# An antibody interface with an FeoC domain protein

The target was a bacterial protein, the transcriptional regulator HTH-type FeoC domain-containing protein.

Target sequence: MILTDIQVYLEKCGKISLAELALHFQMDANAMRPLLKRLIHKGRIRLMTGEKCTNCCNCASEMIEFYEWVGLSHS

Starting antibody Fv, with heavy (H:) and light (L:) chains each numbered sequentially: VH: QVQLVQSGAEVKKPGASVKVSCKAFGYTFTDYSIHWVRQAPGQGLEWVGWIDPDDGSTRYAQKFQGRVTMTRDTSISTAYMELSRLRSDDTAVYYCARNIEESPLAFGSWGQGTMVTVSS VL: DIQMTQSPSSVSASVGDRVTIACQASQYINIYVNWYQQRPGKAPQLLIYKASTLQSGVPSRFSGSGSGTDFTLTINSLQPEDFATYYCQQGYNQLLTFGGGTKLEIK

In silico complex, binder last:
């Protein structure tokens, strides 16, 4: 349920920081990491450590920890 | 240690179907997608599709749409790929593969391969 | 689909030689290229992911470089076990594609 909601939001955003994800879902960032790791294992997203934020959902700063959607529309 | 063990070789006539199995060991089966990749004799690697064992969702390469069906049985940690309306150019070794923990879509674990021969 | 073009299709070399294999993507894929080695009759084995990161257990004589559309696999001092076929693969999106392969043969 929460994992599906996170996946849908990441698909919408394309690329988003951990800080912004935590803010959107009103969750502690450390609590989100295991959920995001599950999505990485499923092949849906990737971790982009050290990437500069470029026009994703409400990026407030140069974030160190970004996640990018690697999946395509489910058929 | 991650291990993927596939079913044995198959010989089929044109128009038939084949179902290849891939049994997973050494990890939680529902945590990782299973990809299928084929290789015709003397040729390169061709991606067929993936299945997510958690929810059963799939994605197929356009070339195989309408002919391939991927399923799984989570109770025995086994993924299946079924290819229908076989023709001679479907003769290939079919592999299942799983991505590494560190990177999606990078395949660190592969089954041993299943030779499917389609001949009249 | 993202097309991956590998060159050369084959190369003859001697033990101790340095070999370079090129791979070009039809569109931008950042660093998300993977390299595989396949020995005859065996499944492919992952060598490199994210263009330049060596998979665990891969000898340091293997290296990868590139970003954007142009990528290179280099083997710095060929050993007898390195005579195999090598494939690049884009891991940028889920519609995965492989290069055509490069067969490395002993001279």
């Amino acid at each position: 349920m929460i994992l599906t909601d996170i996946q849908v939001y990441l698909e919408k955003c394309g690329k988003i920081s951990l800080a912004e994800l935590a803010l959107h879902f009103q969750m502690d960032a450390n609590a989100m990491r295991p959920l995001l790791k599950r999505l990485i294992h499923k092949g849906r997203i990737r971790l982009m450590t050290g990437e500069k934020c470029t026009n994703c959902c409400n990026c407030a700063s140069e974030m160190i920890e970004f996640y990018e959607w690697v999946g395509l529309s489910h058929s | 240690q991650v291990q993927l063990v596939q079913s044995g070789a198959e010989v089929k006539k044109p128009g038939a179907s084949v179902k290849v199995s891939c049994k997973a060991f050494g990890y939680t089966f529902t945590d990782y997608s299973i990809h299928w990749v084929r290789q015709a004799p003397g040729q390169g690697l061709e991606w067929v599709g993936w299945i997510d064992p958690d929810d059963g969702s799939t994605r197929y390469a356009q070339k195989f749409q309408g002919r391939v069906t991927m399923t799984r049985d989570t109770s025995i940690s086994t993924a299946y790929m079924e290819l229908s309306r076989l023709r001679s150019d479907d003769t290939a070794v079919y592999y299942c593969a799983r991505n590494i923990e560190e990177s999606p879509l990078a395949f660190g674990s592969w089954g041993q391969g299943t030779m499917v021969t389609v001949s009249s | 689909d993202i097309q991956m073009t590998q060159s050369p299709s084959s190369v003859s070399a001697s033990v101790g030689d340095r070999v370079t294999i090129a791979c070009q993507a039809s569109q931008y894929i950042n660093i998300y290229v993977n390299w595989y080695q396949q020995r005859p009759g065996k499944a492919p084995q992952l060598l490199i992911y994210k263009a330049s990161t060596l998979q665990s257990g891969v000898p340091s004589r293997f290296s990868g470089s590139g970003s954007g559309t142009d990528f290179t696999l280099t083997i710095n001092s060929l050993q007898p076990e390195d005579f195999a076929t090598y494939y690049c693969q884009q891991g940028y999106n889920q519609l995965l594609t492989f290069g055509g392969g490069t067969k490395l043969e002993i001279k």

Every structure described here, and every gain, loss or lack of effect, was computed rather than measured.

## Around target His41 and Val70

Round 1 combined H:Y32Q and H:N99V. H:Tyr32 had rested against target His41, while H:Asn99 hydrogen-bonded to that residue's backbone. The pair underperformed the starting design in silico, which therefore remained the current lead. No reliable binding arrangement emerged. Removing both an aromatic ring and an amide may have loosened the hold on His41, though neither change was tested alone.

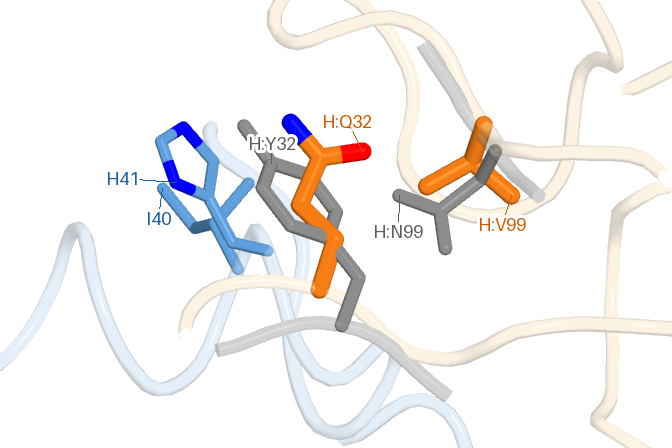
H:Y32Q and H:N99V near target Ile40 and His41, with old side chains in gray, new ones in orange and target residues in blue. Each close-up shows one of several predicted models, with close polar atoms joined by dashes; the text counts only contacts that most of the models share.

Round 2 introduced L:N93W where the asparagine had only grazed target Val70. Predicted binding was essentially unchanged, and the change was set aside. The indole lay against target Trp69, Val70 and Gly71, and the heavy chain gained contacts, but L:Gln94 lost a hydrogen bond and L:Leu95 left target Leu72. The gains and losses plausibly cancelled.

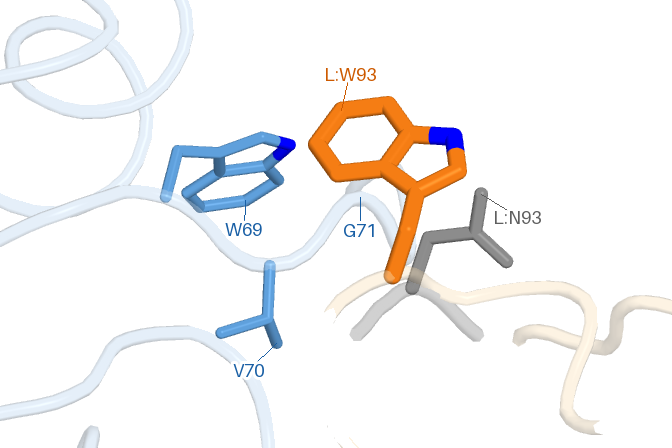
L:N93W beside target Trp69, Val70 and Gly71.

Round 3 paired H:L105I with L:Y92A. The leucine had touched target Val70, and the tyrosine's backbone had hydrogen-bonded to target Arg46. Together the changes were predicted to diminish binding sharply and were dropped. The complex could not be modelled with confidence, so altered branching and the missing ring both remained possible causes.

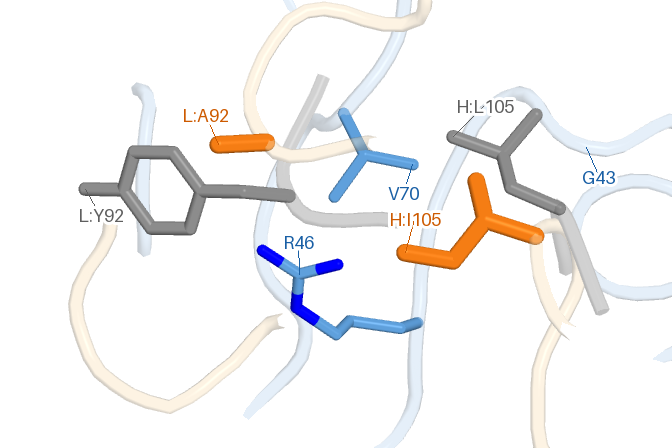
L:Y92A and H:L105I with target Gly43, Arg46 and Val70.

## Target Lys42, Arg44 and their surroundings

In round 4, H:D52W replaced a CDR-H2 aspartate that formed salt bridges with target Lys42 and Arg44. The variant badly underperformed the current lead in silico and was discarded. It had no dependable placement on the target, probably because a bulky, neutral ring could not stand in for a small carboxylate serving two positive charges.

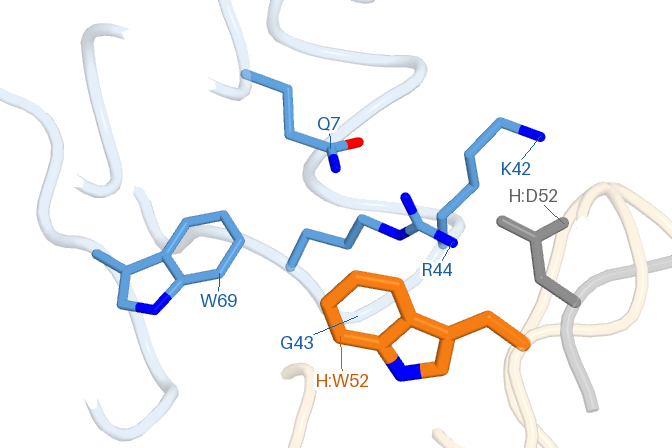
H:D52W with target Lys42, Gly43 and Arg44.

Round 5 tested L:L95R at a leucine that leaned on target Leu72. The change was expected neither to help nor to hurt, and was not kept. The arginine found no lasting partner on the target, suggesting that the original hydrophobic contact contributed little.

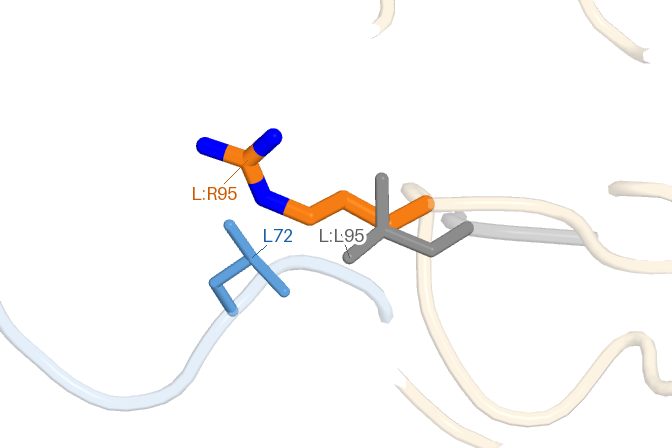
L:L95R near target Leu72.

Round 6 brought together H:Y32F and H:E101P. Both original residues had lain against target His41, and the glutamate also formed a salt bridge with target Lys37. The combination was predicted to boost binding and became the current lead. H:Phe32 and H:Pro101 both stayed against His41, while the salt bridge disappeared. A less polar surface or a stiffer CDR-H3 might have helped, but the contacts alone did not explain the gain.

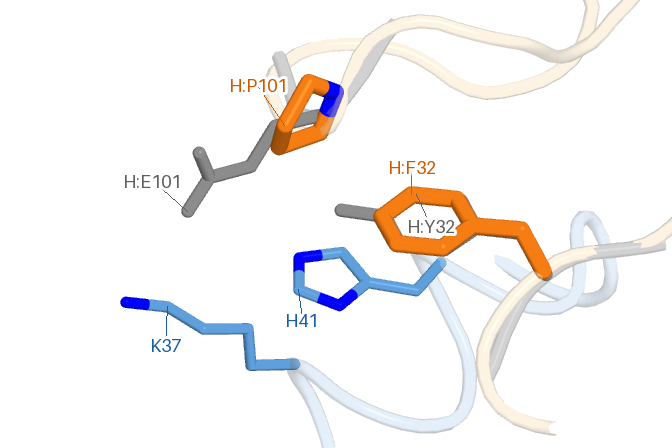
H:E101P and H:Y32F with target Lys37 and His41.

Round 7 applied H:S33G and H:S103E. H:Ser33 had hydrogen-bonded to the backbone of target Lys42, whereas H:Ser103 had no persistent contact. This design outperformed the current lead in silico, and both changes were carried forward. H:Gly33 made a main-chain hydrogen bond to the backbone of target His41, and H:Glu103 formed a salt bridge with target Arg46. H:Thr30, H:Trp50 and H:Asp52 gained contacts with Lys42, although L:Gln94 lost some elsewhere. Glycine may have allowed a closer approach while glutamate supplied a complementary charge, but their contributions were not separated.

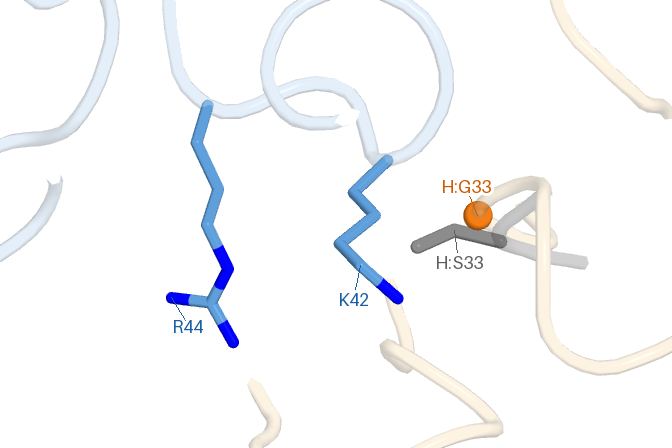
H:S33G near target Lys42 and Arg44.

Round 8 combined H:D54E and H:S57R. The aspartate had been paired with target Lys42, and the serine had hydrogen-bonded to target Arg44. These changes were expected to hurt severely and were rejected. H:Glu54 kept the salt bridge, but H:Arg57 placed a positive charge beside Arg44, and H:Gly33 and H:Trp50 lost their hydrogen bonds to the target backbone. Repulsion was the likeliest cause, though the longer acid could have contributed.

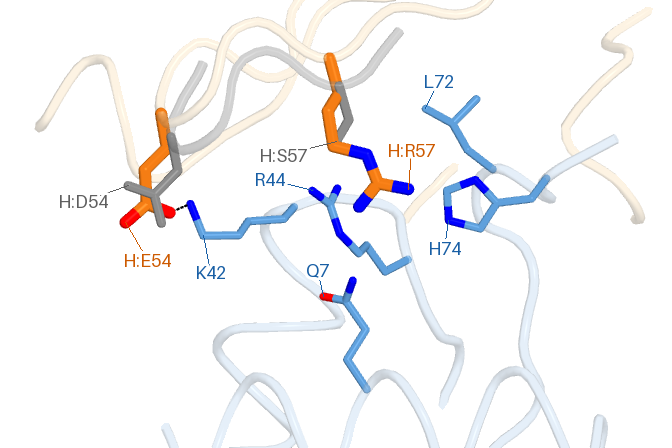
H:S57R and H:D54E with target Lys42, Arg44, Leu72 and His74.

Round 9 made the single change H:S57D, at the same serine that hydrogen-bonded to target Arg44. It was predicted to boost binding, and the variant took over as the current lead. The hydrogen bond became a salt bridge, and framework residue H:Trp47 came against target Leu72. Together with round 8, this suggested that position 57 responded to charge, with an acid best suited to the neighboring guanidinium group.

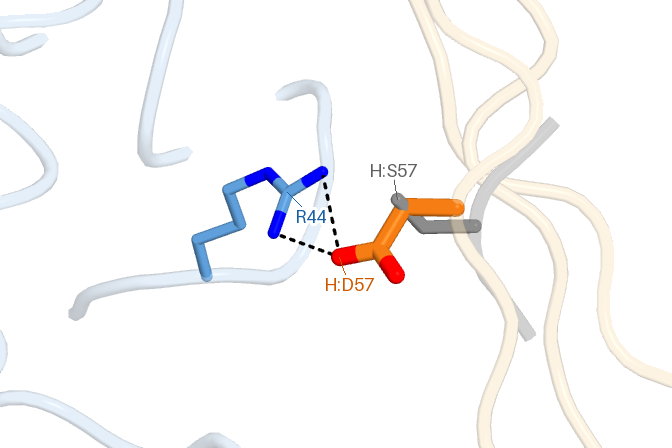
H:S57D beside target Arg44.

## CDR-H1 and CDR-H3 along the target helix

In round 10, H:P101E restored glutamate where proline had rested on target His41. The variant performed on a par with the current lead in silico, so proline stayed. The glutamate only brushed target Ile40 and His41. Proline thus seemed dispensable in this setting, hinting that H:Phe32 had mattered in round 6, although the design had since changed elsewhere.

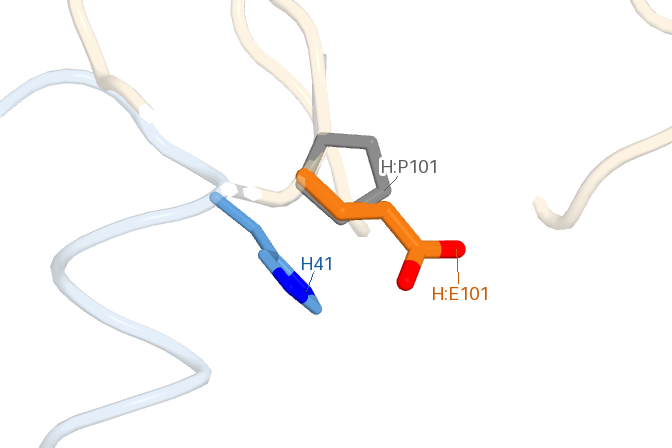
H:P101E next to target His41.

Round 11 examined H:T30V, at a threonine whose backbone hydrogen-bonded to target Lys42. The computed effect was neutral, and threonine was retained. Valine made only glancing contact with Lys42. The lost bond was perhaps of little value because H:Asp52 and H:Asp54 already engaged that lysine.

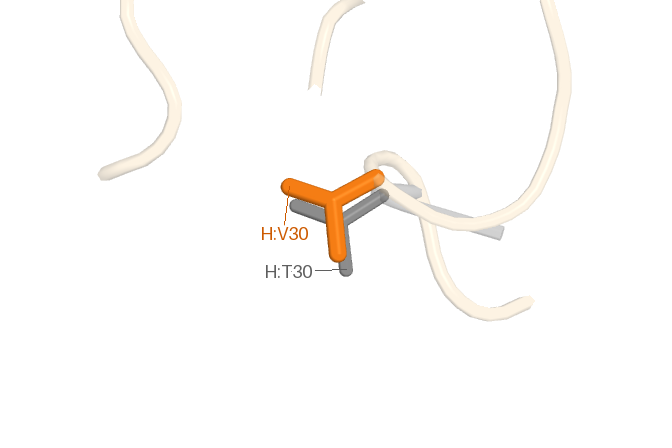
H:T30V, with no target residue close enough to be drawn.

Round 12 joined H:D31L with H:G33K. H:Asp31 had lightly touched target Arg38, His41 and Lys42, while H:Gly33 bonded to the His41 backbone. The pair was predicted to diminish binding greatly and went no further. No trustworthy model of the complex resulted. A long, positive lysine may have been hard to fit so near a basic surface, and losing the acid at position 31 could have added to the cost.

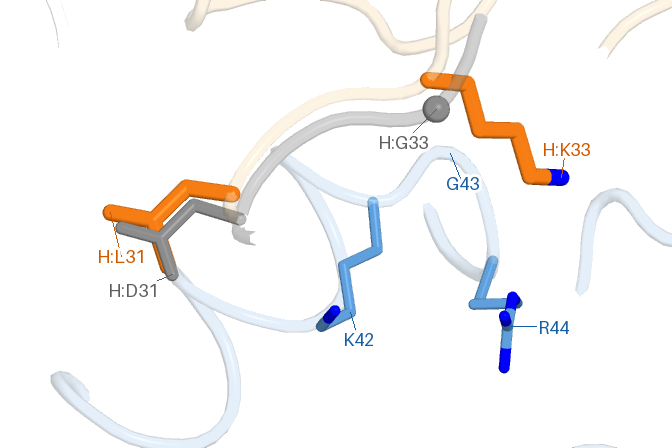
H:G33K and H:D31L with target Lys42, Gly43 and Arg44.

## CDR-L3 and the target's basic side chains

Round 13 introduced L:Y92W and L:Q94V. L:Tyr92 had bonded through its backbone to target Arg46. L:Gln94 had lain along target Gly71 and Leu72, hydrogen-bonding to the backbones of target Val70 and Leu72. The variant underperformed in silico and was not adopted. L:Trp92 preserved the Arg46 bond, but L:Val94 kept only a nonpolar contact with Leu72, and H:Pro104 parted from target Ile45. The missing hydrogen bonds offered a likely explanation.

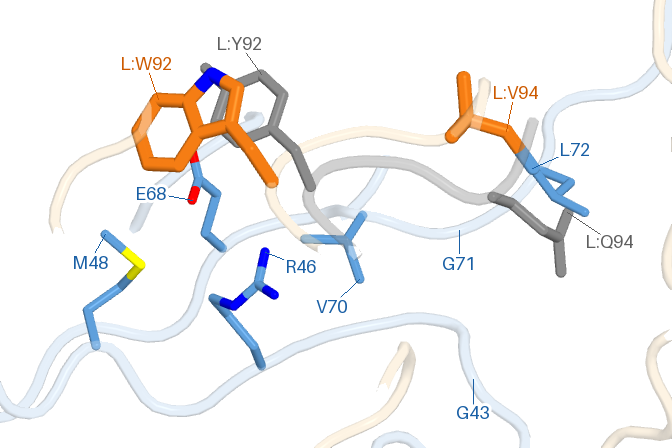
L:Q94V and L:Y92W with target Arg46, Val70, Gly71 and Leu72.

Round 14 tested L:Y92W alone, again at the tyrosine whose main chain held target Arg46. Predicted binding stayed about level, leaving the current lead in place. The backbone bond survived, although H:Glu103 lost its salt bridge to Arg46. Either aromatic residue appeared acceptable, which pointed to L:Q94V as the main liability in round 13.

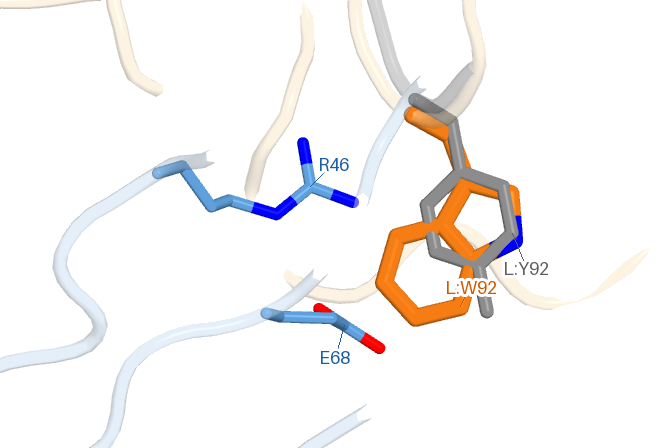
L:Y92W near target Arg46 and Glu68.

Round 15 coupled H:D52I with H:P101E. The aspartate had nestled against target Lys42 and Arg44, forming salt bridges with both, and the proline had touched target His41. The combination was expected to hurt and was abandoned. H:Glu101 still met His41, while H:Ile52 touched target Arg44 and Leu72 without any charge pairing. H:Trp50 exchanged its Lys42 and Arg44 contacts for others. Since H:P101E alone had been neutral, the loss of H:Asp52 was the probable cause, in keeping with round 4.

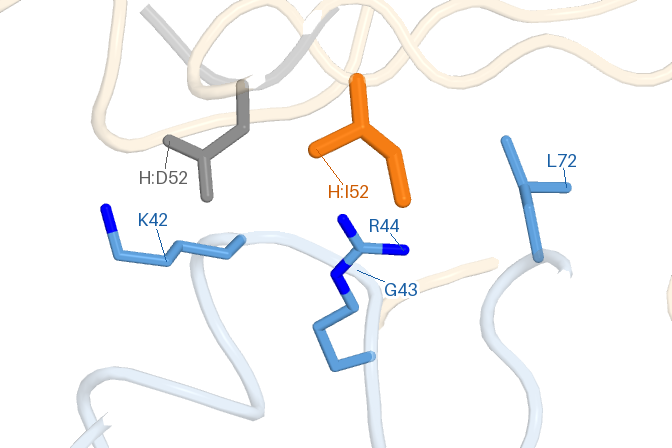
H:D52I with target Lys42, Gly43, Arg44 and Leu72.

Round 16 combined H:P101E with L:G91D. The proline had sat against target His41, and the glycine's backbone had bonded to target Arg46. In silico the variant roughly matched the current lead and did not replace it. H:Glu101 made a backbone hydrogen bond to His41, and L:Asp91 added a salt bridge to Arg46 while keeping the backbone bond. With H:Glu103 already nearby, another acid may have had little to offer.

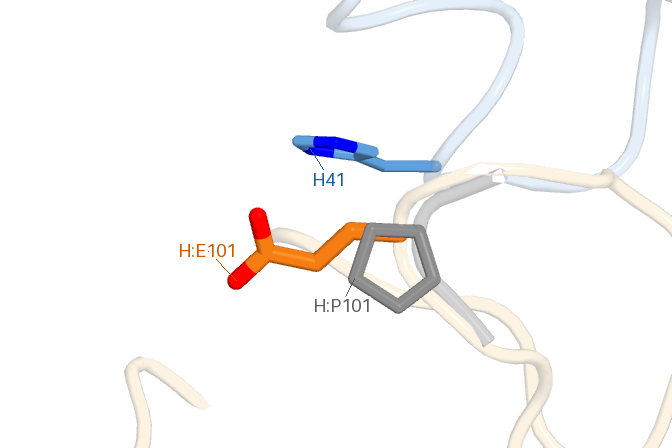
H:P101E beside target His41.

## The interface as a whole

The best design came from round 9 and carried H:Y32F, H:S33G, H:S57D, H:E101P and H:S103E. It outperformed the starting antibody by a wide margin in silico, and its interface was modelled with confidence.

Final sequence: VH: QVQLVQSGAEVKKPGASVKVSCKAFGYTFTDFGIHWVRQAPGQGLEWVGWIDPDDGDTRYAQKFQGRVTMTRDTSISTAYMELSRLRSDDTAVYYCARNIPEEPLAFGSWGQGTMVTVSS VL: DIQMTQSPSSVSASVGDRVTIACQASQYINIYVNWYQQRPGKAPQLLIYKASTLQSGVPSRFSGSGSGTDFTLTINSLQPEDFATYYCQQGYNQLLTFGGGTKLEIK

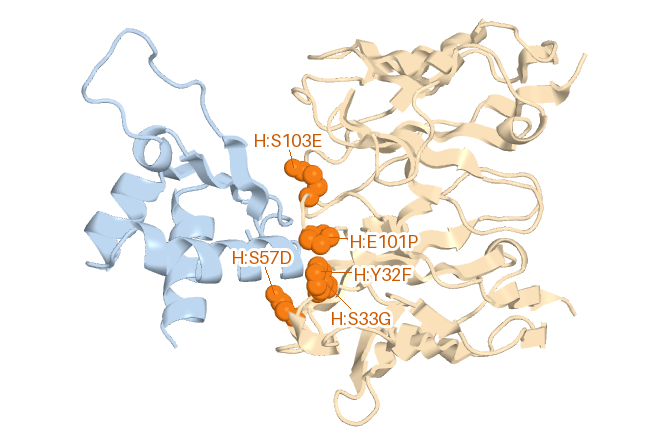
The whole final complex, with the target in pale blue, the binder in pale orange and side chains that differ from the start as orange spheres.

The predictions favored short acidic side chains facing target Lys42 and Arg44, supplied by H:Asp52, H:Asp54, H:Asp55 and H:Asp57, with the clearest evidence at positions 52 and 57. Around target His41, the preferred design offered an aromatic ring at H:Phe32, a minimal residue at H:Gly33 and a hydrogen-bonding amide at H:Asn99, although these were only varied in pairs. Target Arg46 was met by H:Glu103 and the backbones of L:Gly91 and L:Tyr92. The target loop from Val70 to Leu72 was held by nonpolar H:Pro104 and H:Leu105 and by hydrogen bonds from L:Gln94.

The predictions disfavored hydrophobic replacements for H:Asp52, along with designs that put a positive charge at heavy-chain position 33 or 57 or valine in place of L:Gln94. The pairs H:Y32Q with H:N99V and H:L105I with L:Y92A were also disfavored. Heavy-chain positions 30 and 101 and light-chain positions 91, 93 and 95 tolerated the substitutions tried, but extra contacts there brought no clear predicted benefit.